Antibody swaps against a KANL3/Tex30 alpha/beta hydrolase-like domain-containing protein

The target, from Gammaproteobacteria: MAVGGKSMGGRMASLIADELQVDALVCLGYPFYAVGKPEKPRVAHLAELKTPALIIQGERDALGNRESVAGYTLSSAIELHWLRTANHDLKPLKVAGISHDQCLVESAQVIARFLRI

The starting antibody Fv, with heavy (HC) and light (LC) chains each numbered sequentially: VH: EVQLQESGPSLVKPSQTLSLTCSVTGDSITTSYLSWIRKFPGNKLEYMGYIGLSGRTNYHPSLKSRISITRDTSKNQHYLQLSSVTTEDTATYYCANFLMEYWGEGTLVTVSA VL: DIVLTQSPATLSVTPGDSVSLSCRASQSVRRRLHWYQQKSHESPRLLIKYAYRRISGIPSRFSGSGSGTDFTLSINSVETEDFGMYFCQQWRFNQYTFGGGTKLEIK

Predicted complex (target, then binder):
């Protein structure tokens, strides 16, 4: 059994994943911090997470960009997959040469490999 | 890169307390959670416990009455104390990060009269 | 208390052979089973986490499979640097139990 969700749904799933002993956690657009407050991340429980987890994140996500998240202590049970130039809705910049649909397909492929389906 | 090194006495007498230090270099965030593991003669490994980021500990049930895992983050050091040792506590002692991706070199501690 | 039973205890092979190492848990650990290698005079090295997820830098000849109670570490075309001890470890229950190990040695 896997649990997860988009944004806050993913965070809520992450808080109970270890207690429920689920097989995997999948989050899209994890809200690491409140907008504008990367110095106050809500990640303490992620540092000791035991459940294998995949977080698919846009590099420019206003709630958790690549530069800020690189400085956080996260359990090695967590695999971060960065979508190039994407925002919180997994939507890339037009100049990146990739479409929103391509980011969603990439996400689905990464999730399928992570879950082995 | 994280490096872990165990140190302490190699010989301890029965009934005494075994005390070891794990010195950590590299990423200071990883020094905030560490596990202790020991390997007995005959190649049996035993997970002893860990100390987490908040300072909360988790000990193997068979060791709970004798074990203490502590740390000094200002020195990047973690400590293992095991009281009332017997010859059955003779082992190589390792420190490792939380998910045991990085291990120290290990230190052999012999408990003998 | 959960017990992990590894078999065989010793496996003697020639380089180039392919081998499978077994780990059986006395109760289900789902996929929370890890594999370690320990060569003589070295510390353990994590190879596979969560039954099948190879650690970065571990050669692709190593693979893991299984879930629940029965797990396998496979080494395709054993190389001389692979000889040593192999341990499984469960992460479902707080004892974080290790198996008794399999020694892989040259024939």
């Amino acid at each position: 059994m896997a649990v997860g969700g988009k944004s806050m749904g993913g965070r809520m799933a992450s808080l109970i994943a270890d207690e429920l002993q689920v097989d995997a956690l999948v989050c899209l657009g994890y809200p690491f911090y409140a907008v504008g407050k990367p110095e106050k991340p809500r990640v303490a429980h992620l540092a000791e997470l035991k459940t294998p987890a995949l977080i698919i994140q846009g590099e420019r996500d206003a709630l958790g960009n690549r530069e800020s998240v690189a400085g956080y202590t996260l359990s090695s049970a967590i695999e971060l997959h960065w979508l190039r130039t994407a925002n919180h809705d997994l939507k890339p910049l037009k100049v990146a040469g990739i479409s929103h649909d391509q980011c969603l397909v990439e996400s689905a492929q990464v999730i399928a490999r992570f879950l082995r389906i | 890169e994280v490096q872990l090194q165990e140190s302490g006495p190699s010989l301890v007498k029965p009934s005494q307390t075994l005390s070891l230090t794990c010195s950590v270099t590299g990423d200071s965030i990883t020094t905030s959670y560490l596990s202790w593991i020991r390997k007995f003669p005959g190649n049996k490994l035993e997970y002893m416990g860990y100390i987490g980021l908040s300072g909360r500990t988790n000990y193997h049930p068979s060791l709970k009455s004798r074990i203490s895992i502590t740390r000094d983050t200002s020195k990047n050091q973690h400590y293992l104390q095991l009281s009332s040792v017997t010859t059955e506590d003779t082992a190589t002692y390792y420190c490792a990060n939380f998910l045991m991706e990085y291990w120290g070199e290990g230190t052999l501690v012999t408990v003998s009269a | 208390d959960i017990v992990l039973t590894q078999s065989p205890a010793t496996l003697s092979v020639t380089p180039g052979d392919s081998v499978s190492l077994s780990c059986r848990a006395s109760q289900s650990v789902r996929r929370r089973l890890h594999w370690y290698q320990q060569k003589s005079h070295e510390s353990p090295r994590l190879l596979i986490k969560y039954a099948y997820r190879r650690i970065s830098g571990i050669p692709s000849r190593f693979s893991g499979s299984g879930s629940g109670t029965d797990f396998t570490l496979s080494i395709n075309s054993v190389e001389t640097e692979d000889f040593g001890m192999y341990f499984c470890q469960q992460w479902r229950f707080n004892q974080y139990t290790f198996g008794g190990g399999t020694k892989l040695e040259i024939k």

All structures and effects on binding described here are computed predictions, not measurements.

Q: The starting antibody has no reliable pose, so its contacts are unknown. What happens with HC G52E in CDR-H2 and HC E101D in CDR-H3?

A: The pair is computed to be unfavorable. The pose remains uncertain, leaving no contacts to explain why. The starting antibody stays as the parent sequence.

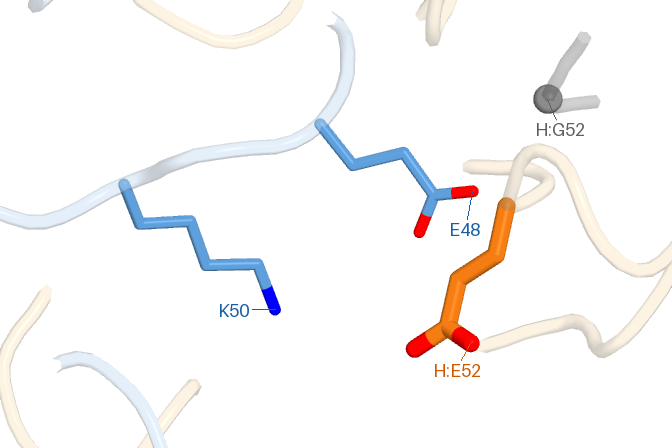
HC G52E near target E48 and K50, with the old side chain gray, the new one orange and target residues blue. In every panel, a dashed line is a polar contact in that particular model; the text goes by what most predictions agree on, which may be fewer bonds.

Q: CDR-L3 likewise has no established contacts. How does a mutant with LC W91N and R92Y fare?

A: It is computed to be favorable and becomes the parent sequence. A pose emerges in which LC Y92 rests against target Q21 and hydrogen-bonds to it through its own backbone, while LC N91 grazes target K50. Removing bulk and positive charge may help the loop settle, though neither swap can be credited alone.

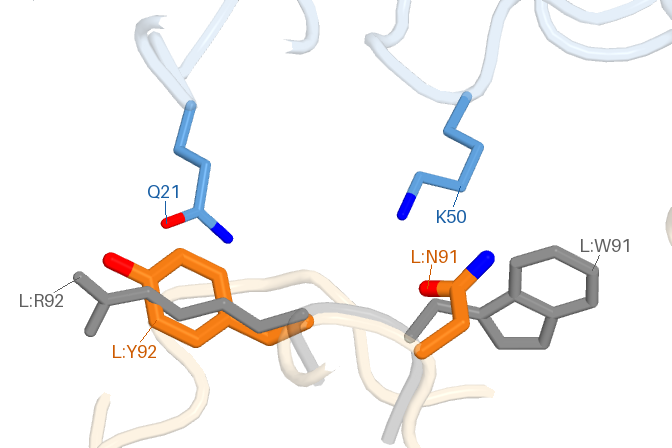
LC W91N and R92Y with target Q21 and K50.

Q: In CDR-L2, LC Y52 packs against target I117, while LC R53 forms a salt bridge with target E79 and leans on F114. What follows from LC Y52L with R53N?

A: The computed effect is strongly unfavorable, and the model no longer places the antibody reliably. Losing an aromatic ring and a long, charged side chain together probably weakens the hold near the target's C-terminus.

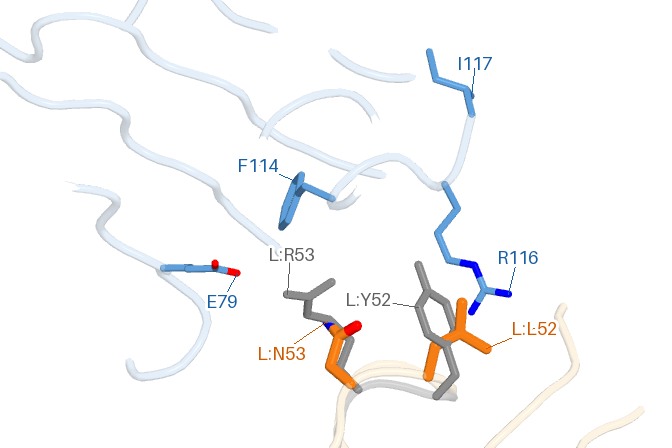
LC Y52L and R53N with target E79, F114, R116 and I117.

Q: HC F98 in CDR-H3 lies against target K50. What does HC F98L do?

A: This swap is computed to be highly unfavorable, leaving no dependable pose. Leucine is also hydrophobic, so the broad, flat ring is probably what suits the lysine's long side chain.

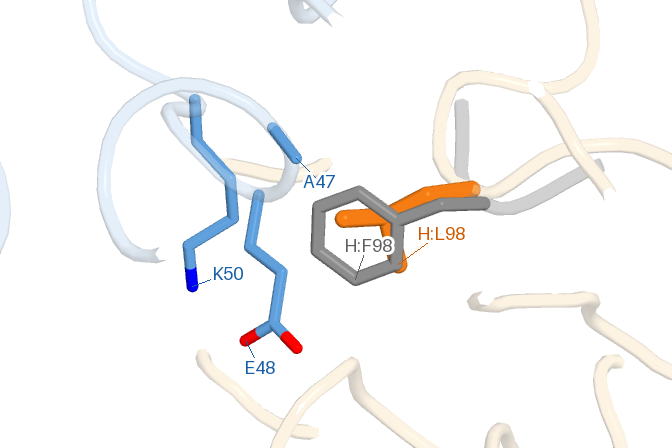
HC F98L with target A47, E48 and K50.

Q: LC R30 in CDR-L1 makes a salt bridge with target D23. What is the effect of LC R30G?

A: It is computed to be very unfavorable, and the pose becomes uncertain. Glycine offers neither charge nor reach toward this acidic loop residue, and it may also loosen CDR-L1.

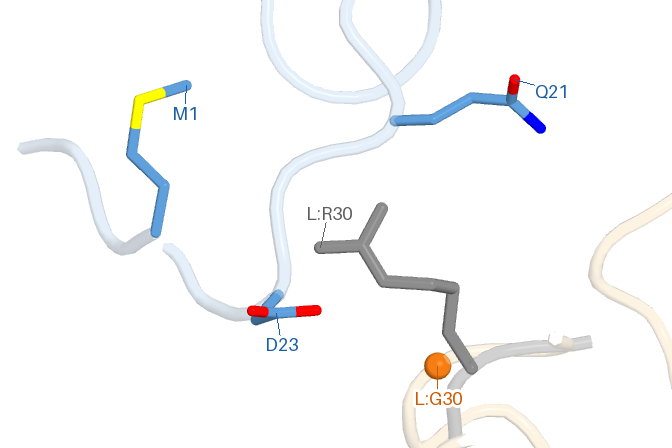
LC R30G with target M1, Q21 and D23.

Q: HC Y33 in CDR-H1 packs against E48, in a target helix. How does HC Y33A compare?

A: The swap is computed to be favorable and joins the parent sequence. Alanine still touches target E48, suggesting that a methyl group is enough and that the ring crowds the helix.

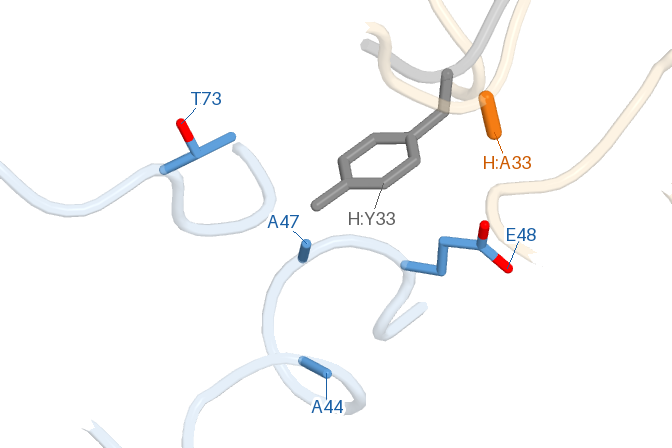
HC Y33A with target A44, A47, E48 and T73.

Q: HC F98 now contacts target E48 and K50. LC Y50 in CDR-L2 hydrogen-bonds to the target K50 backbone and packs against P52 and A77. What if HC F98L is combined with LC Y50Q?

A: The mutant is computed to be strongly unfavorable, with no trustworthy pose. Glutamine lacks a ring to lay against proline, but HC F98L could account for the loss by itself, so the cost of LC Y50Q is unclear.

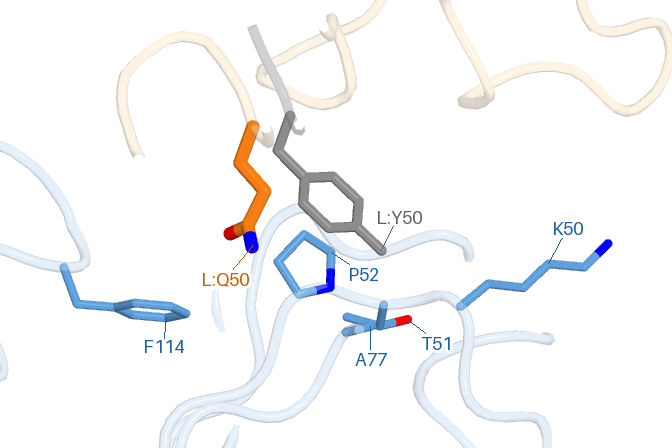
LC Y50Q with target K50, T51, P52, A77 and F114.

Q: HC A33 touches target E48, and LC R32 in CDR-L1 hydrogen-bonds to target T51 and the V22 backbone. What comes of HC A33R with LC R32W?

A: Together they are computed to be very unfavorable, and the antibody has no settled position. Either bulky replacement might fit poorly, and this mutant cannot separate them.

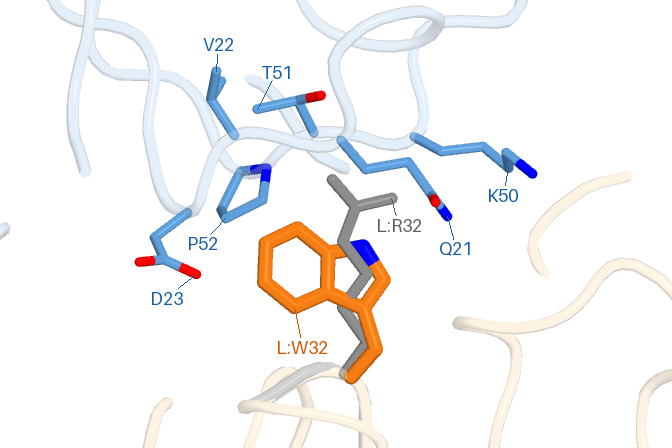
LC R32W, laid onto the earlier design's pose, with target Q21 to D23 and K50 to P52.

Q: What about HC A33R alone, replacing the methyl group beside target E48?

A: Again the computed effect is strongly unfavorable, with no reliable pose. Arginine could in principle pair with glutamate, but alanine outperforms both it and tyrosine, suggesting that space matters more than charge here. This also leaves the effect of LC R32W unresolved.

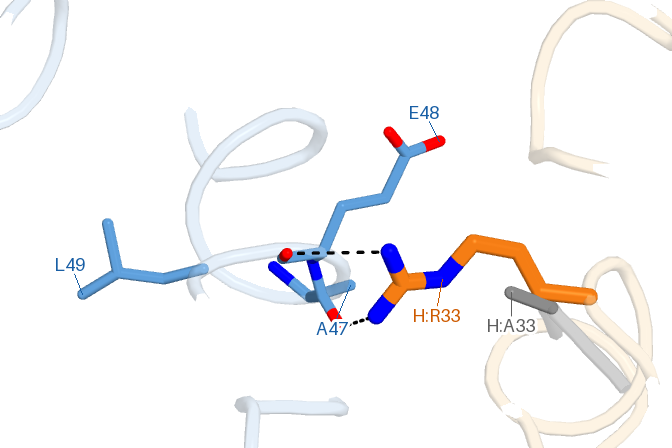
HC A33R with target A47, E48 and L49.

Q: LC R31 in CDR-L1 only brushes target R116. How does the charge reversal LC R31E turn out?

A: It is computed to be highly unfavorable, and confidence in the pose is lost. Glutamate looks like a natural partner for target R116, and the faint original contact does not explain the result.

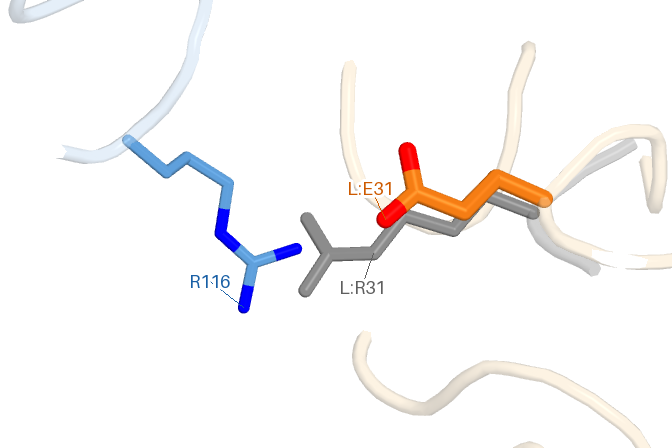
LC R31E with target R116.

Q: LC R32 still hydrogen-bonds to target T51 and the V22 backbone. What does LC R32Y bring?

A: This mutant is computed to be favorable and becomes the parent sequence. Tyrosine keeps the bond to V22 and trades the one to T51 for packing along target K50, T51 and P52. It probably suits the site because its ring covers one loop while its hydroxyl reaches another.

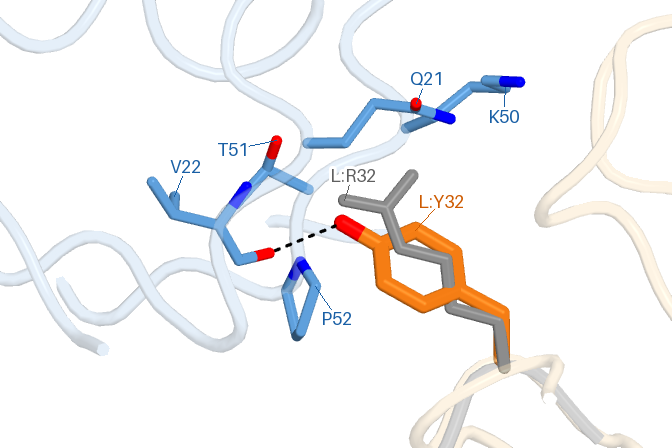
LC R32Y with target Q21, V22, K50, T51 and P52.

Q: HC G52 grazes target E48, while LC Y52 now hydrogen-bonds to the target F114 backbone and packs against R116. What happens with HC G52S and LC Y52F?

A: The pair is computed to be favorable, and both swaps enter the parent sequence. HC S52 still only skims E48. LC F52 loses the hydrogen bond but stays against R116, which gains a bond to the backbone of framework residue LC G64. The ring seems to matter more than the hydroxyl, although either swap could drive the gain.

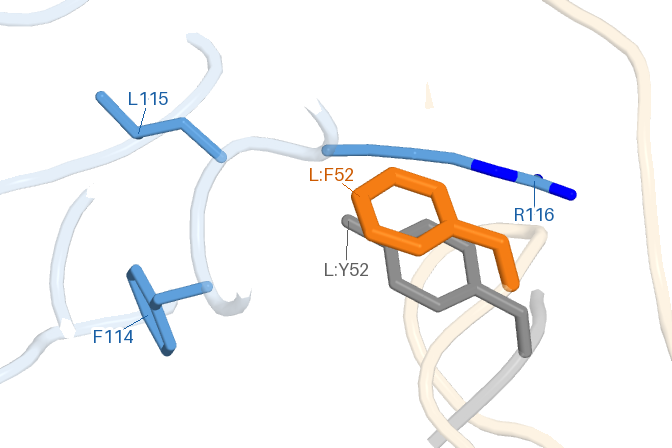
LC Y52F with target F114, L115 and R116.

Q: HC S52 lightly touches target E48, and LC Y32 links target V22 with the K50 to P52 loop. How do HC S52V and LC Y32M fare together?

A: They are computed to be strongly unfavorable. HC V52 packs against E48 and HC L53 picks up target A44, but LC M32 retains only K50, and the bond from LC G64 to target R116 disappears. Losing tyrosine's link between two loops is a plausible cause, though valine may contribute.

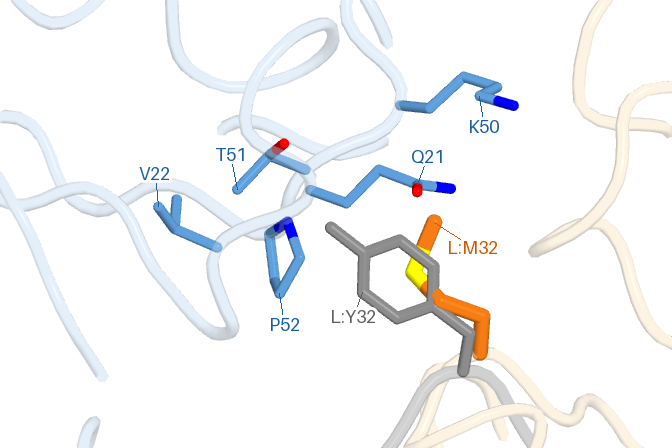
LC Y32M with target Q21, V22, K50, T51 and P52.

Q: LC R30 pairs with target D23. LC R53 now packs against target P52 and F114 and hydrogen-bonds to the F114 backbone. What is the effect of LC R30K with R53L?

A: The computed effect is roughly neutral, so the parent sequence stands. LC K30 exchanges the salt bridge for a bond to the target Q21 backbone, LC L53 keeps only the F114 packing, and HC E101 gains contact with target S76. A long cation at LC 30 and nonpolar packing at LC 53 may be sufficient, unless opposing effects cancel.

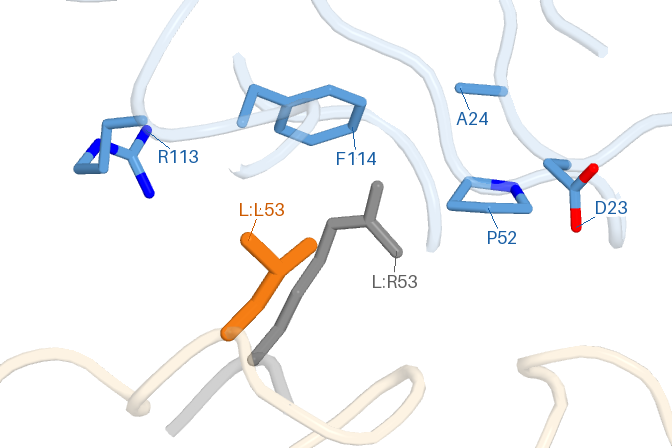
LC R53L with target D23, A24, P52, R113 and F114.

Q: In CDR-L3, LC Y92 packs against target Q21 and bonds to it through its backbone, while LC Y96 just reaches target K50. What do LC Y92W and Y96K do?

A: This mutant is computed to be very unfavorable. LC W92 preserves both Q21 contacts, but LC K96 finds no steady partner. LC Y32 also loses target T51, and LC G64 loses target R116. Placing lysine near target K50 may cause repulsion, though the larger tryptophan could also shift the fit.

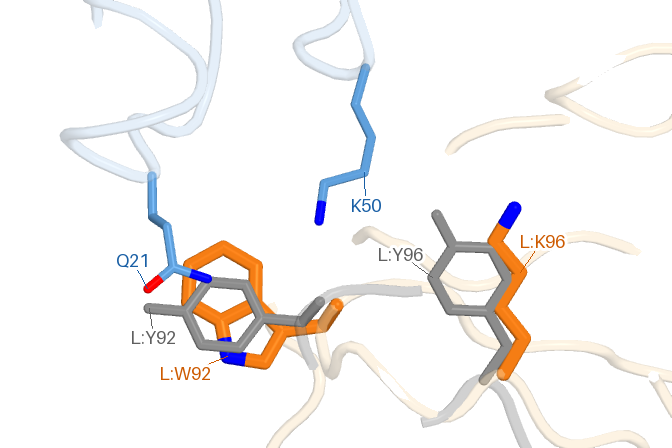
LC Y92W and Y96K with target Q21 and K50.

The best design carries HC Y33A and G52S with LC R32Y, Y52F, W91N and R92Y. It has a confidently modelled interface and is computed to be far more favorable than the start.

Its sequence: VH: EVQLQESGPSLVKPSQTLSLTCSVTGDSITTSALSWIRKFPGNKLEYMGYISLSGRTNYHPSLKSRISITRDTSKNQHYLQLSSVTTEDTATYYCANFLMEYWGEGTLVTVSA VL: DIVLTQSPATLSVTPGDSVSLSCRASQSVRRYLHWYQQKSHESPRLLIKYAFRRISGIPSRFSGSGSGTDFTLSINSVETEDFGMYFCQQNYFNQYTFGGGTKLEIK

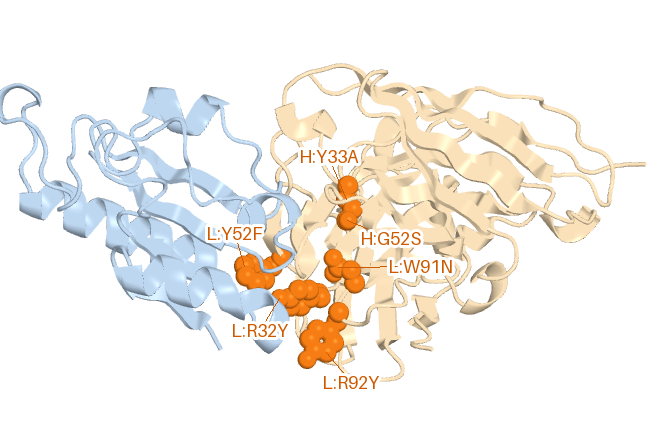
The whole final complex, with the target pale blue, the binder pale orange and side chains that differ from the start as orange spheres.

The predictions favor aromatic rings around the target's E48 to P52 stretch: phenylalanine at HC 98 and tyrosines at LC 32 and 50, which also bond to the backbones of target V22 and K50. Beside target E48, they favor a small residue at HC 33. The target's Q21 to D23 loop suits a long, positive side chain at LC 30 and tyrosine at LC 92, while LC N91 adds a backbone bond to target K50.

Near the target's C-terminus, the preferred model sets a ring at LC 52 against R116 and a side chain able to pack on F114 at LC 53. HC L99, HC E101 and LC K49 support the interface at target S76 and A77.

The predictions argue against bulk at HC 33, leucine at HC 98, glycine at LC 30 and glutamate at LC 31. Methionine at LC 32 and lysine at LC 96 are also suspect, though each appears only alongside another swap.